The target is a DUF6292 domain-containing protein from Streptosporangiales.

Target sequence: MAIRHVEPYTDEWLQQPISYVQQVVELLGDEVADWWEGPCDPRDATLRLTDGTALVWDEESGWRLGTFVSGGRGRHTELTGVRYLGHGLLPRPERVPSALQDARAGVGASSAWRPCYRSHRNCRDGFDVALDFYALA

Starting minibinder: MSLEEIAFKLLDEIEENFKEEAKTENLHDVFYKNLAKIYEVASEIGMSAKPLAAAYFKYADYIDKVKGFLNLLKEFREEVKKFFKQ

Backbone model:
């Protein structure tokens, strides 16, 4: 039986990034004080860190780090002093802790410039297939 | 033409199209678009997505996205061969 595609903007579609993000949350462990999903356009998620910073993932630019200003479930997070971790949209969860340290030090693949790996408006561009693979693990 | 022959014909077309698209298009877009086409081949032949996911986890982090995709596809071809020999 063929595996059906998830329709955009359904509850199932909105939740597709959870498996990937949750794996990153687990690897960061106690450093994550709280985390939540943002809205769509683009889909994103925020990890509040214990030191007053936050990591935000979004489906256009991947991970970014900054000082937390505002945010909450269902809202896009505002940060200051933003640095992008690099390594694409879905770096292996195991890479994220070291990429975080590089961003804190301002080194490595990290950058103040926002990458644009894809547009969230490109529905059915295959990105969601990769998100679902993290639910299979 | 057998289902197996159709599958490999589709994978050959995906590979050819990927190589041409990669010359001029955004590599992230080309990568995921063609990954989805491979997924459709797996679905069409009744194959589990797990072998494709495993190949994805091996090769998606390659800095060289062209090399990563072609290695992913090479591994997936071997999984299709195994699938039809069972």
């Amino acid at each position: 039986m063929a595996i059906r595609h998830v329709e955009p903007y359904t509850d199932e579609w909105l939740q597709q990034p959870i498996s990937y993000v949750q794996q990153v949350v687990e690897l960061l462990g106690d450093e994550v004080a709280d985390w939540w999903e943002g809205p769509c356009d683009p889909r994103d998620a925020t990890l509040r860190l214990t030191d007053g910073t936050a990591l935000v993932w979004d489906e256009e630019s991947g991970w970014r780090l900054g000082t937390f200003v505002s945010g909450g479930r269902g809202r896009h997070t505002e940060l200051t002093g933003v640095r992008y971790l690099g390594h694409g949209l879905l770096p292996r969860p195991e890479r994220v802790p070291s990429a975080l340290q590089d961003a804190r030090a301002g080194v490595g693949a990290s950058s103040a410039w926002r990458p644009c790996y894809r547009s969230h408006r490109n529905c059915r561009d295959g990105f969601d297939v990769a998100l679902d693979f993290y639910a299979l693990a | 033409m057998s289902l197996e022959e159709i599958a490999f014909k589709l994978l050959d077309e995906i590979e050819e199209n990927f190589k041409e698209e990669a010359k001029t298009e955004n590599l992230h877009d080309v990568f995921y678009k063609n990954l989805a086409k491979i997924y459709e081949v797996a679905s069409e032949i009744g194959m589990s997505a797990k072998p494709l996911a495993a190949a994805y986890f091996k090769y998606a982090d390659y800095i060289d996205k062209v090399k990563g995709f072609l290695n992913l596809l090479k591994e997936f071809r071997e999984e299709v061969k195994k699938f039809f020999k069972q």

All structures are computed, and each swap's effect is inferred from a predicted interface rather than measured.

## Candidate 1: Y32D, A53Q

The swaps under evaluation are Y32D and A53Q, and the result is a looser predicted binder than the starting design, which remains the baseline. Binder Y32, in helix 2, rests against target G126, F127 and A130, which aspartate hardly reaches. In helix 3, Q53 keeps alanine's contact with target F133 and adds hydrogen bonds to the backbone of F133 and L136. Losing the aromatic ring probably outweighs those bonds.

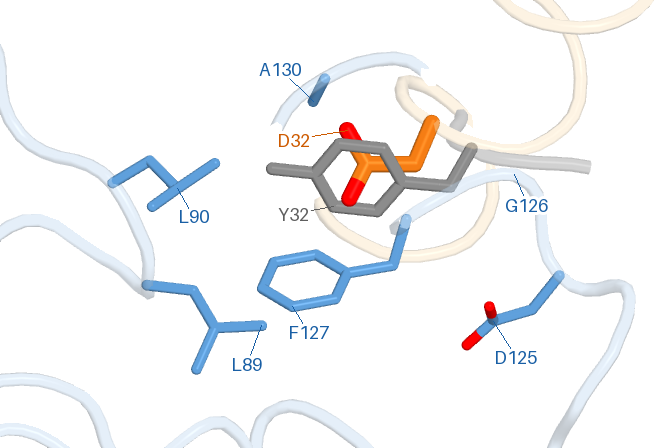
Y32D, with the old side chain gray, the new one orange, and target residues including G126, F127 and A130 blue. Throughout, dashed lines are the polar contacts of just the one model drawn; the text goes by what most predictions agree on, which may be fewer bonds.

## Candidate 2: D29A

With D29A included, the binder is predicted to outbind the baseline. Binder D29, in helix 2, sits close to another negative charge, target D125. Alanine only grazes that residue, so relief of repulsion is the likely benefit. Binder Y56 also gains a hydrogen bond to target Y134, while binder Y32 loses its packing against target G126. D29A joins the baseline.

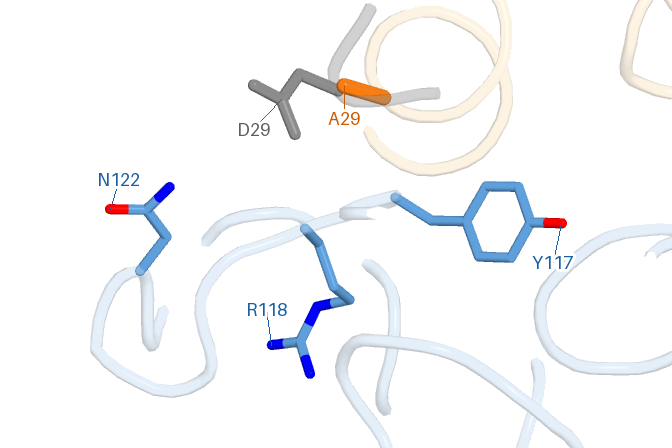
D29A with target Y117, R118 and N122.

## Candidate 3: A53E, Y56E

A53E and Y56E may render the binder far less potent than the baseline, by prediction. Both helix 3 positions lie against target F133, and binder Y56 also meets target A130 and Y134. The variant cannot be placed reliably, so its contacts are unknown. Two carboxylates presumably suit this largely nonpolar surface poorly, and neither is kept.

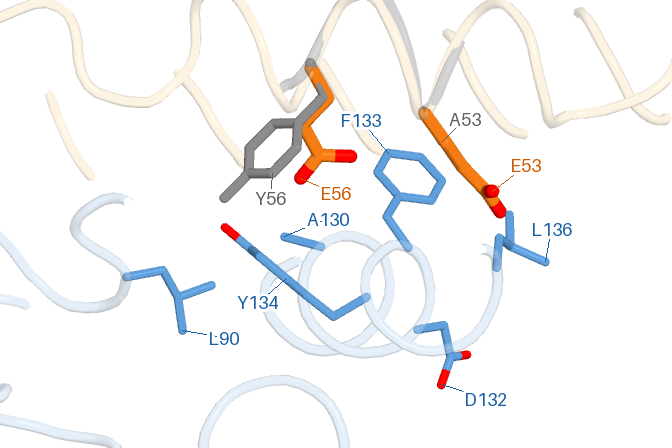
Y56E and A53E laid onto the earlier pose, with target A130, F133 and Y134.

## Candidate 4: A60V

Here A60V is evaluated, and predicted binding is about as tight as the baseline's. Binder A60, in a loop, skims target R92. Valine also approaches target L90 and Y134 but settles against none of them, which may explain the lack of gain. The baseline keeps alanine.

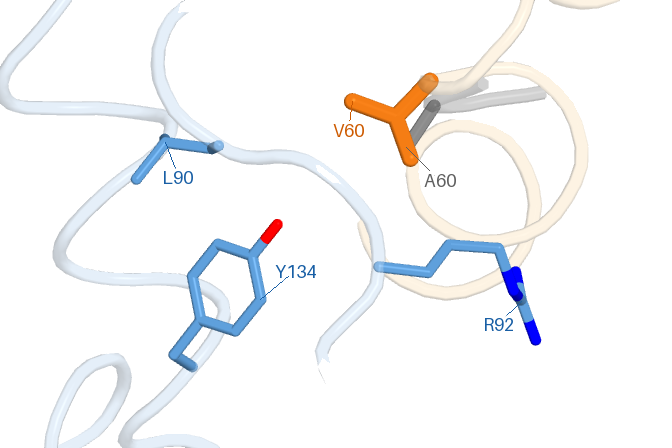
A60V with target L90, R92 and Y134.

## Candidate 5: A29P, D61N

As long as it carries A29P and D61N, the binder is expected to fall far short of the baseline. Binder D61, in a loop, forms salt bridges with target R92 and R95 and a hydrogen bond to the R92 backbone. Asparagine loses these, and binder Y56 loses its bond to target Y134. P29 meets target D125 as lightly as alanine does, but proline lacks a backbone NH and could disturb helix 2. Both swaps are dropped.

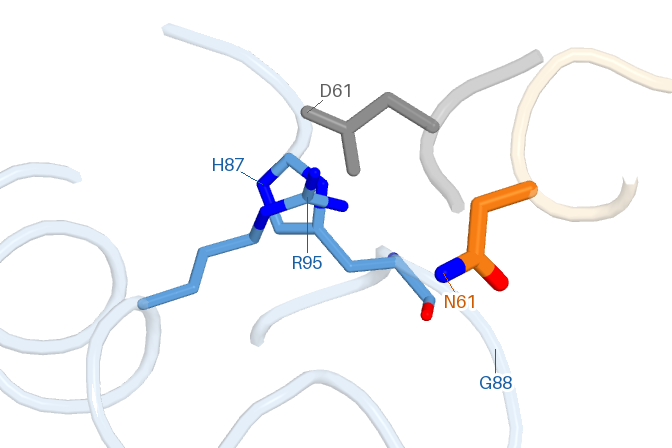
D61N with target H87, G88 and R95, the old binder laid onto the new pose.

## Candidate 6: N26Q, D61G

N26Q and D61G may leave predicted potency about equal to the baseline's. Binder loop position 26 brushes target Y117 with either amide. Glycine at 61 gives up the salt bridges to target R92 and R95, with no evident net cost. This suggests that the bridges are dispensable and casts suspicion on the proline in candidate 5, although proline is never tested alone. The baseline stands.

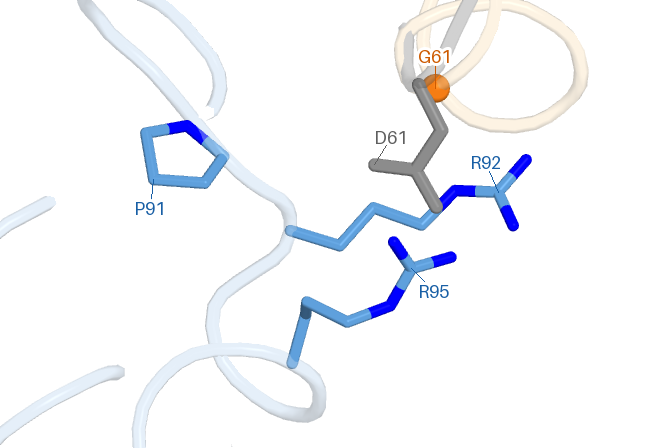
D61G with target P91, R92 and R95.

## Candidate 7: E40R, A53L

The pair being evaluated is E40R and A53L, and the modelled binder is about as tight as the baseline. In helix 2, R40 keeps glutamate's contact with target I3 but not M1. Binder L53 holds target F133 and extends to L136. There seems to be room for a larger nonpolar side chain at 53, but the pair brings no advantage and is not kept.

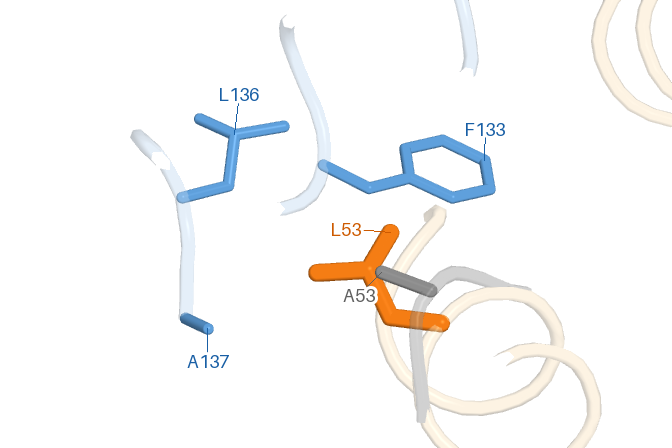
A53L with target F133, L136 and A137.

## Candidate 8: L35H, A36F

With L35H and A36F in place, the binder is predicted to underperform the baseline by a wide margin. In helix 2, L35 nestles against target A130 and F133, while A36 lies just off target G126 and V129. No dependable pose emerges for the variant. Histidine may be too polar for the first site, or phenylalanine too bulky for the second. Both are discarded.

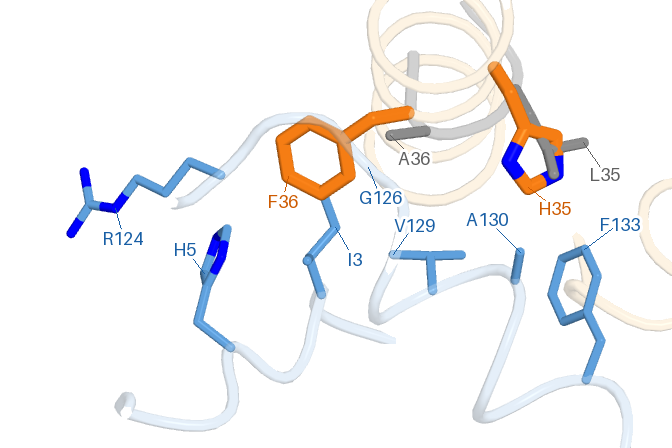
A36F and L35H with target G126, V129, A130 and F133.

## Candidate 9: E44R

E44R may leave the binder about as potent as the baseline, according to the prediction. Binder E44, in helix 2, leans on target M1, whereas arginine finds no lasting partner. That contact at the end of the target chain appears to matter little. The baseline is unchanged.

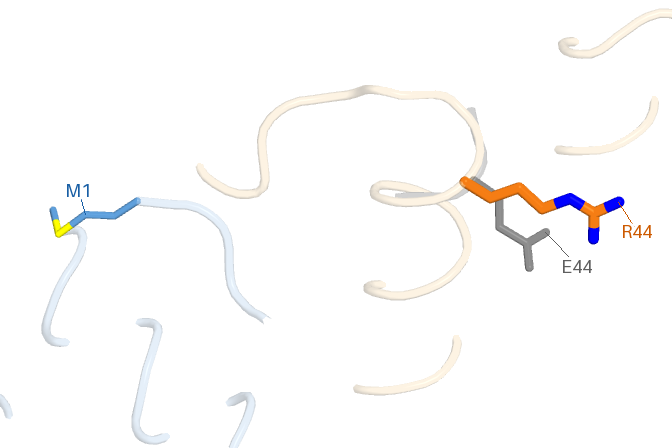
E44R with target M1.

## Candidate 10: Y32W

It is Y32W that is evaluated, and the result is a looser predicted binder than the baseline. Tryptophan keeps target F127 and reaches L89 and G126, but leaves A130. Binder L35 also loses target A130, and binder Y56 loses its hydrogen bond to target Y134. The larger ring seems to unsettle neighbouring contacts, so tyrosine stays.

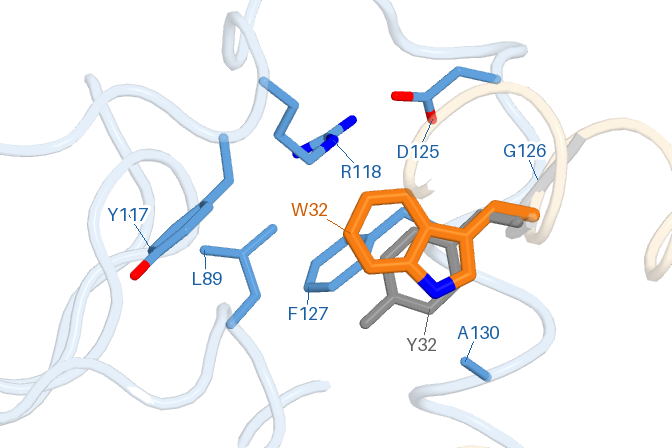
Y32W with target L89, G126, F127 and A130.

## Candidate 11: A49K, Y56I

As long as A49K and Y56I are included, predicted binding trails far behind the baseline. In helix 3, position 49 stays at the fringe of target L136, with lysine also grazing F133. Binder I56 retains target F133 but loses A130 and Y134, including the hydrogen bond. The loss of tyrosine's reach and hydroxyl is the likelier cause, though the lysine may contribute. Neither is kept.

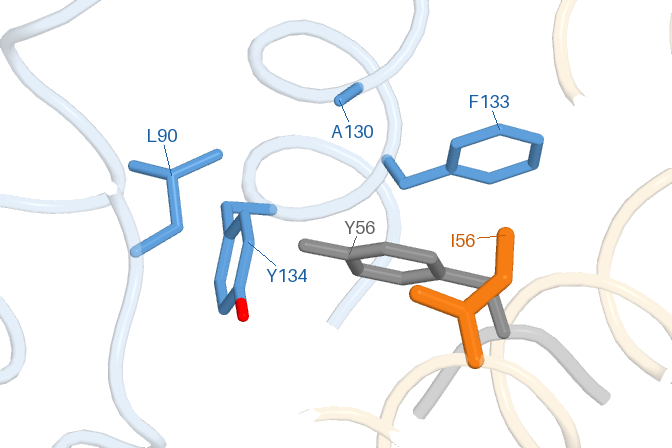
Y56I with target A130, F133 and Y134.

## Candidate 12: E40D, K50R

E40D and K50R may make the binder more potent than the baseline, as modelled. Binder E40 lies against target M1 and I3, while the shorter aspartate meets A2 and I3 and hydrogen-bonds to the I3 backbone. In helix 3, K50 has no stable partner, but arginine bonds to the backbone of target L136. Either new bond could help anchor the binder, and their contributions cannot be separated. Both swaps enter the baseline.

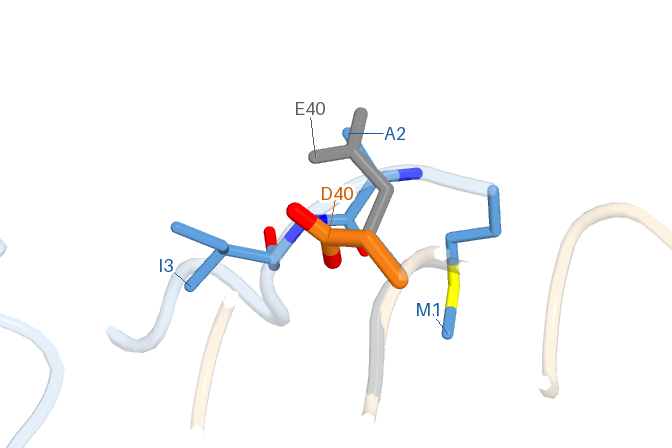
E40D with target M1, A2 and I3.

## Candidate 13: I38A, D61E

Under evaluation are I38A and D61E, which give a far looser predicted binder than the baseline. Binder E61 preserves aspartate's bond to the target R92 backbone and forms salt bridges with R92 and R95. Binder position 38, in helix 2, has no persistent target contact either way. These contacts do not explain the drop, though trimming I38 may weaken the binder's own core. The baseline holds.

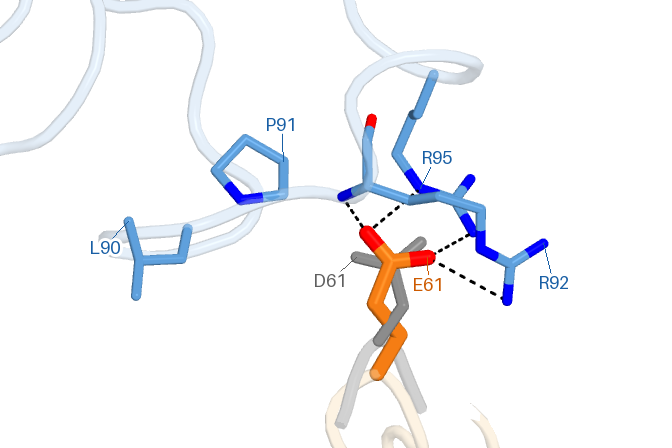
D61E with target P91, R92 and R95.

## Candidate 14: K58E, E78K

With K58E and E78K included, the binder is expected to track the baseline closely. Position 58, in helix 3, only skirts target R92 with either charge, and position 78, in helix 4, does not engage the target. No salt bridge to the target appears from either reversal, and neither is carried forward.

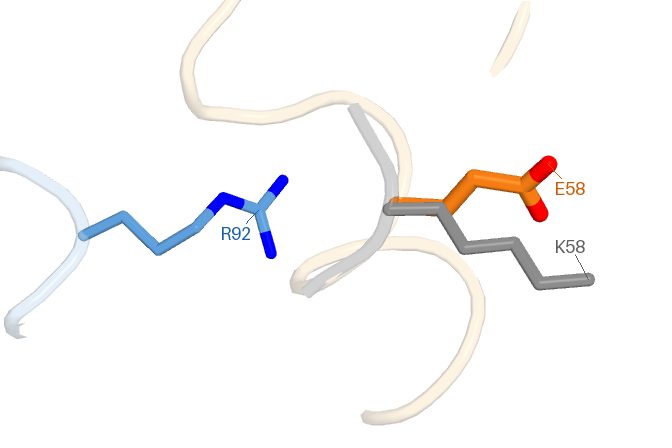
K58E with target R92.

## Candidate 15: Y39K, F57L

Y39K and F57L may lower predicted potency relative to the baseline. In helix 2, K39 keeps target V129 but loses F133. In helix 3, L57 keeps target Y134 and gains A137, but loses F133 and a backbone hydrogen bond to target R92. Removing both rings from around target F133 is a plausible cause. The aromatic residues stay.

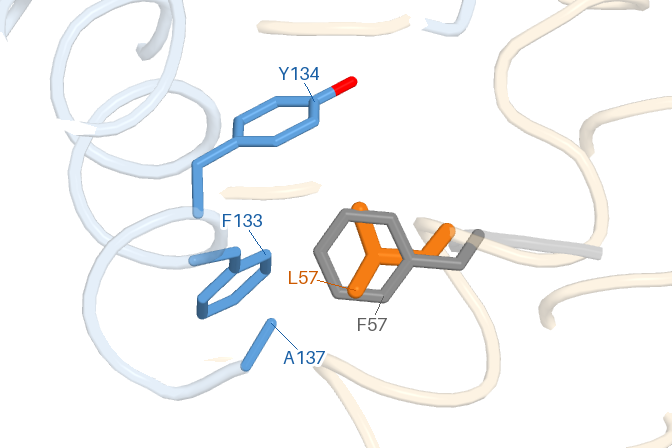
F57L with target F133, Y134 and A137.

## Candidate 16: D40A, Y56K

This candidate tests D40A and Y56K, and computed binding is far looser than the baseline's. The variant has no trustworthy pose. Alanine cannot make the side-chain bond from binder D40 to target I3, and lysine puts a charge where binder Y56 covers target A130, F133 and Y134. Every Y56 replacement accompanies a large loss, which implicates that position, although each comes with a second swap. The pair is dropped.

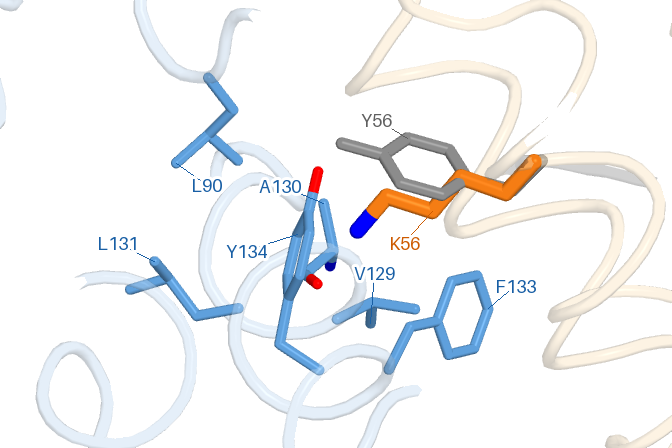
Y56K laid onto the earlier pose, with target A130, F133 and Y134.

## Candidate 17: F57W

As long as F57W is present, the binder is predicted to underperform the baseline. Tryptophan still lies against target F133 and Y134, but the backbone bond to target R92 disappears, as does the contact between binder Y32 and target L90. Together with candidate 15, this suggests that phenylalanine's shape fits better than a larger or smaller hydrophobe. F57 stays.

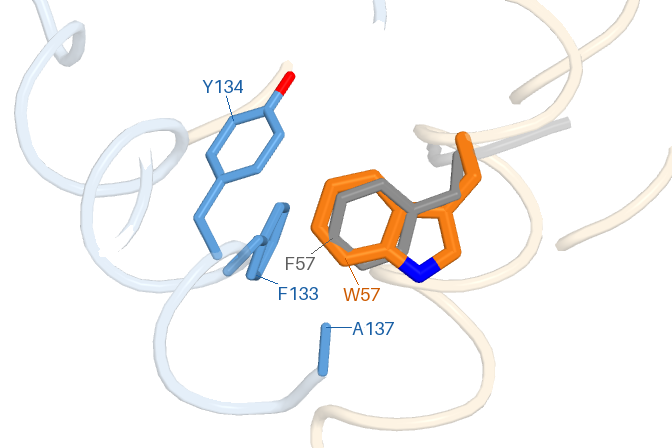
F57W with target F133, Y134 and A137.

## Candidate 18: E4K, A36G

E4K and A36G may render the binder more potent than the baseline, by prediction. Position 4, in helix 1, has no regular target contact before or after. In this baseline, binder A36 presses against target I3, G126 and V129, while glycine only brushes the last two. Packing against target I3 passes from binder D40 to S43. Glycine may let helix 2 seat more comfortably, or K4 may act through overall charge, but the contacts do not settle it. Both swaps are kept.

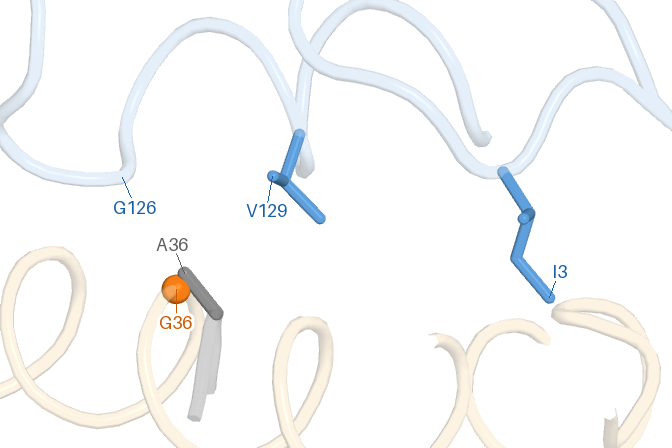
A36G with target I3, G126 and V129.

## The resulting design

The best design is candidate 18, which carries E4K, D29A, A36G, E40D and K50R. It has a confidently modelled interface and is predicted to bind far better than the start.

Final sequence: MSLKEIAFKLLDEIEENFKEEAKTENLHAVFYKNLGKIYDVASEIGMSARPLAAAYFKYADYIDKVKGFLNLLKEFREEVKKFFKQ

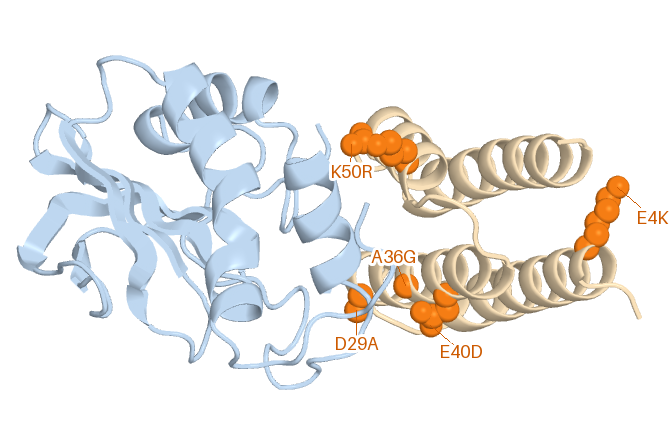
The final complex, with the target pale blue, the binder pale orange, and side chains that differ from the start as orange spheres.

## What this target wants

The predictions favor nonpolar and aromatic coverage of target F127, V129, A130, F133 and Y134. Binder Y32, L35, Y39, Y56 and F57 supply much of it, with single swaps supporting Y32 and F57 and paired swaps pointing to the rest.

Around that patch, they favor alanine at binder position 29, near target D125, and a small residue at 36. D40 and R50 are favored as a pair, and in the final model they hydrogen-bond to target H5 and the L136 backbone, respectively. The salt bridges from binder D61 appear optional.

The predictions argue against an acid at binder position 29 or 32, tryptophan at 32 or 57, and replacing Y56. With less certainty, they also disfavor proline at 29, polar residues at 35 or 39, bulk at 36 and trimming I38.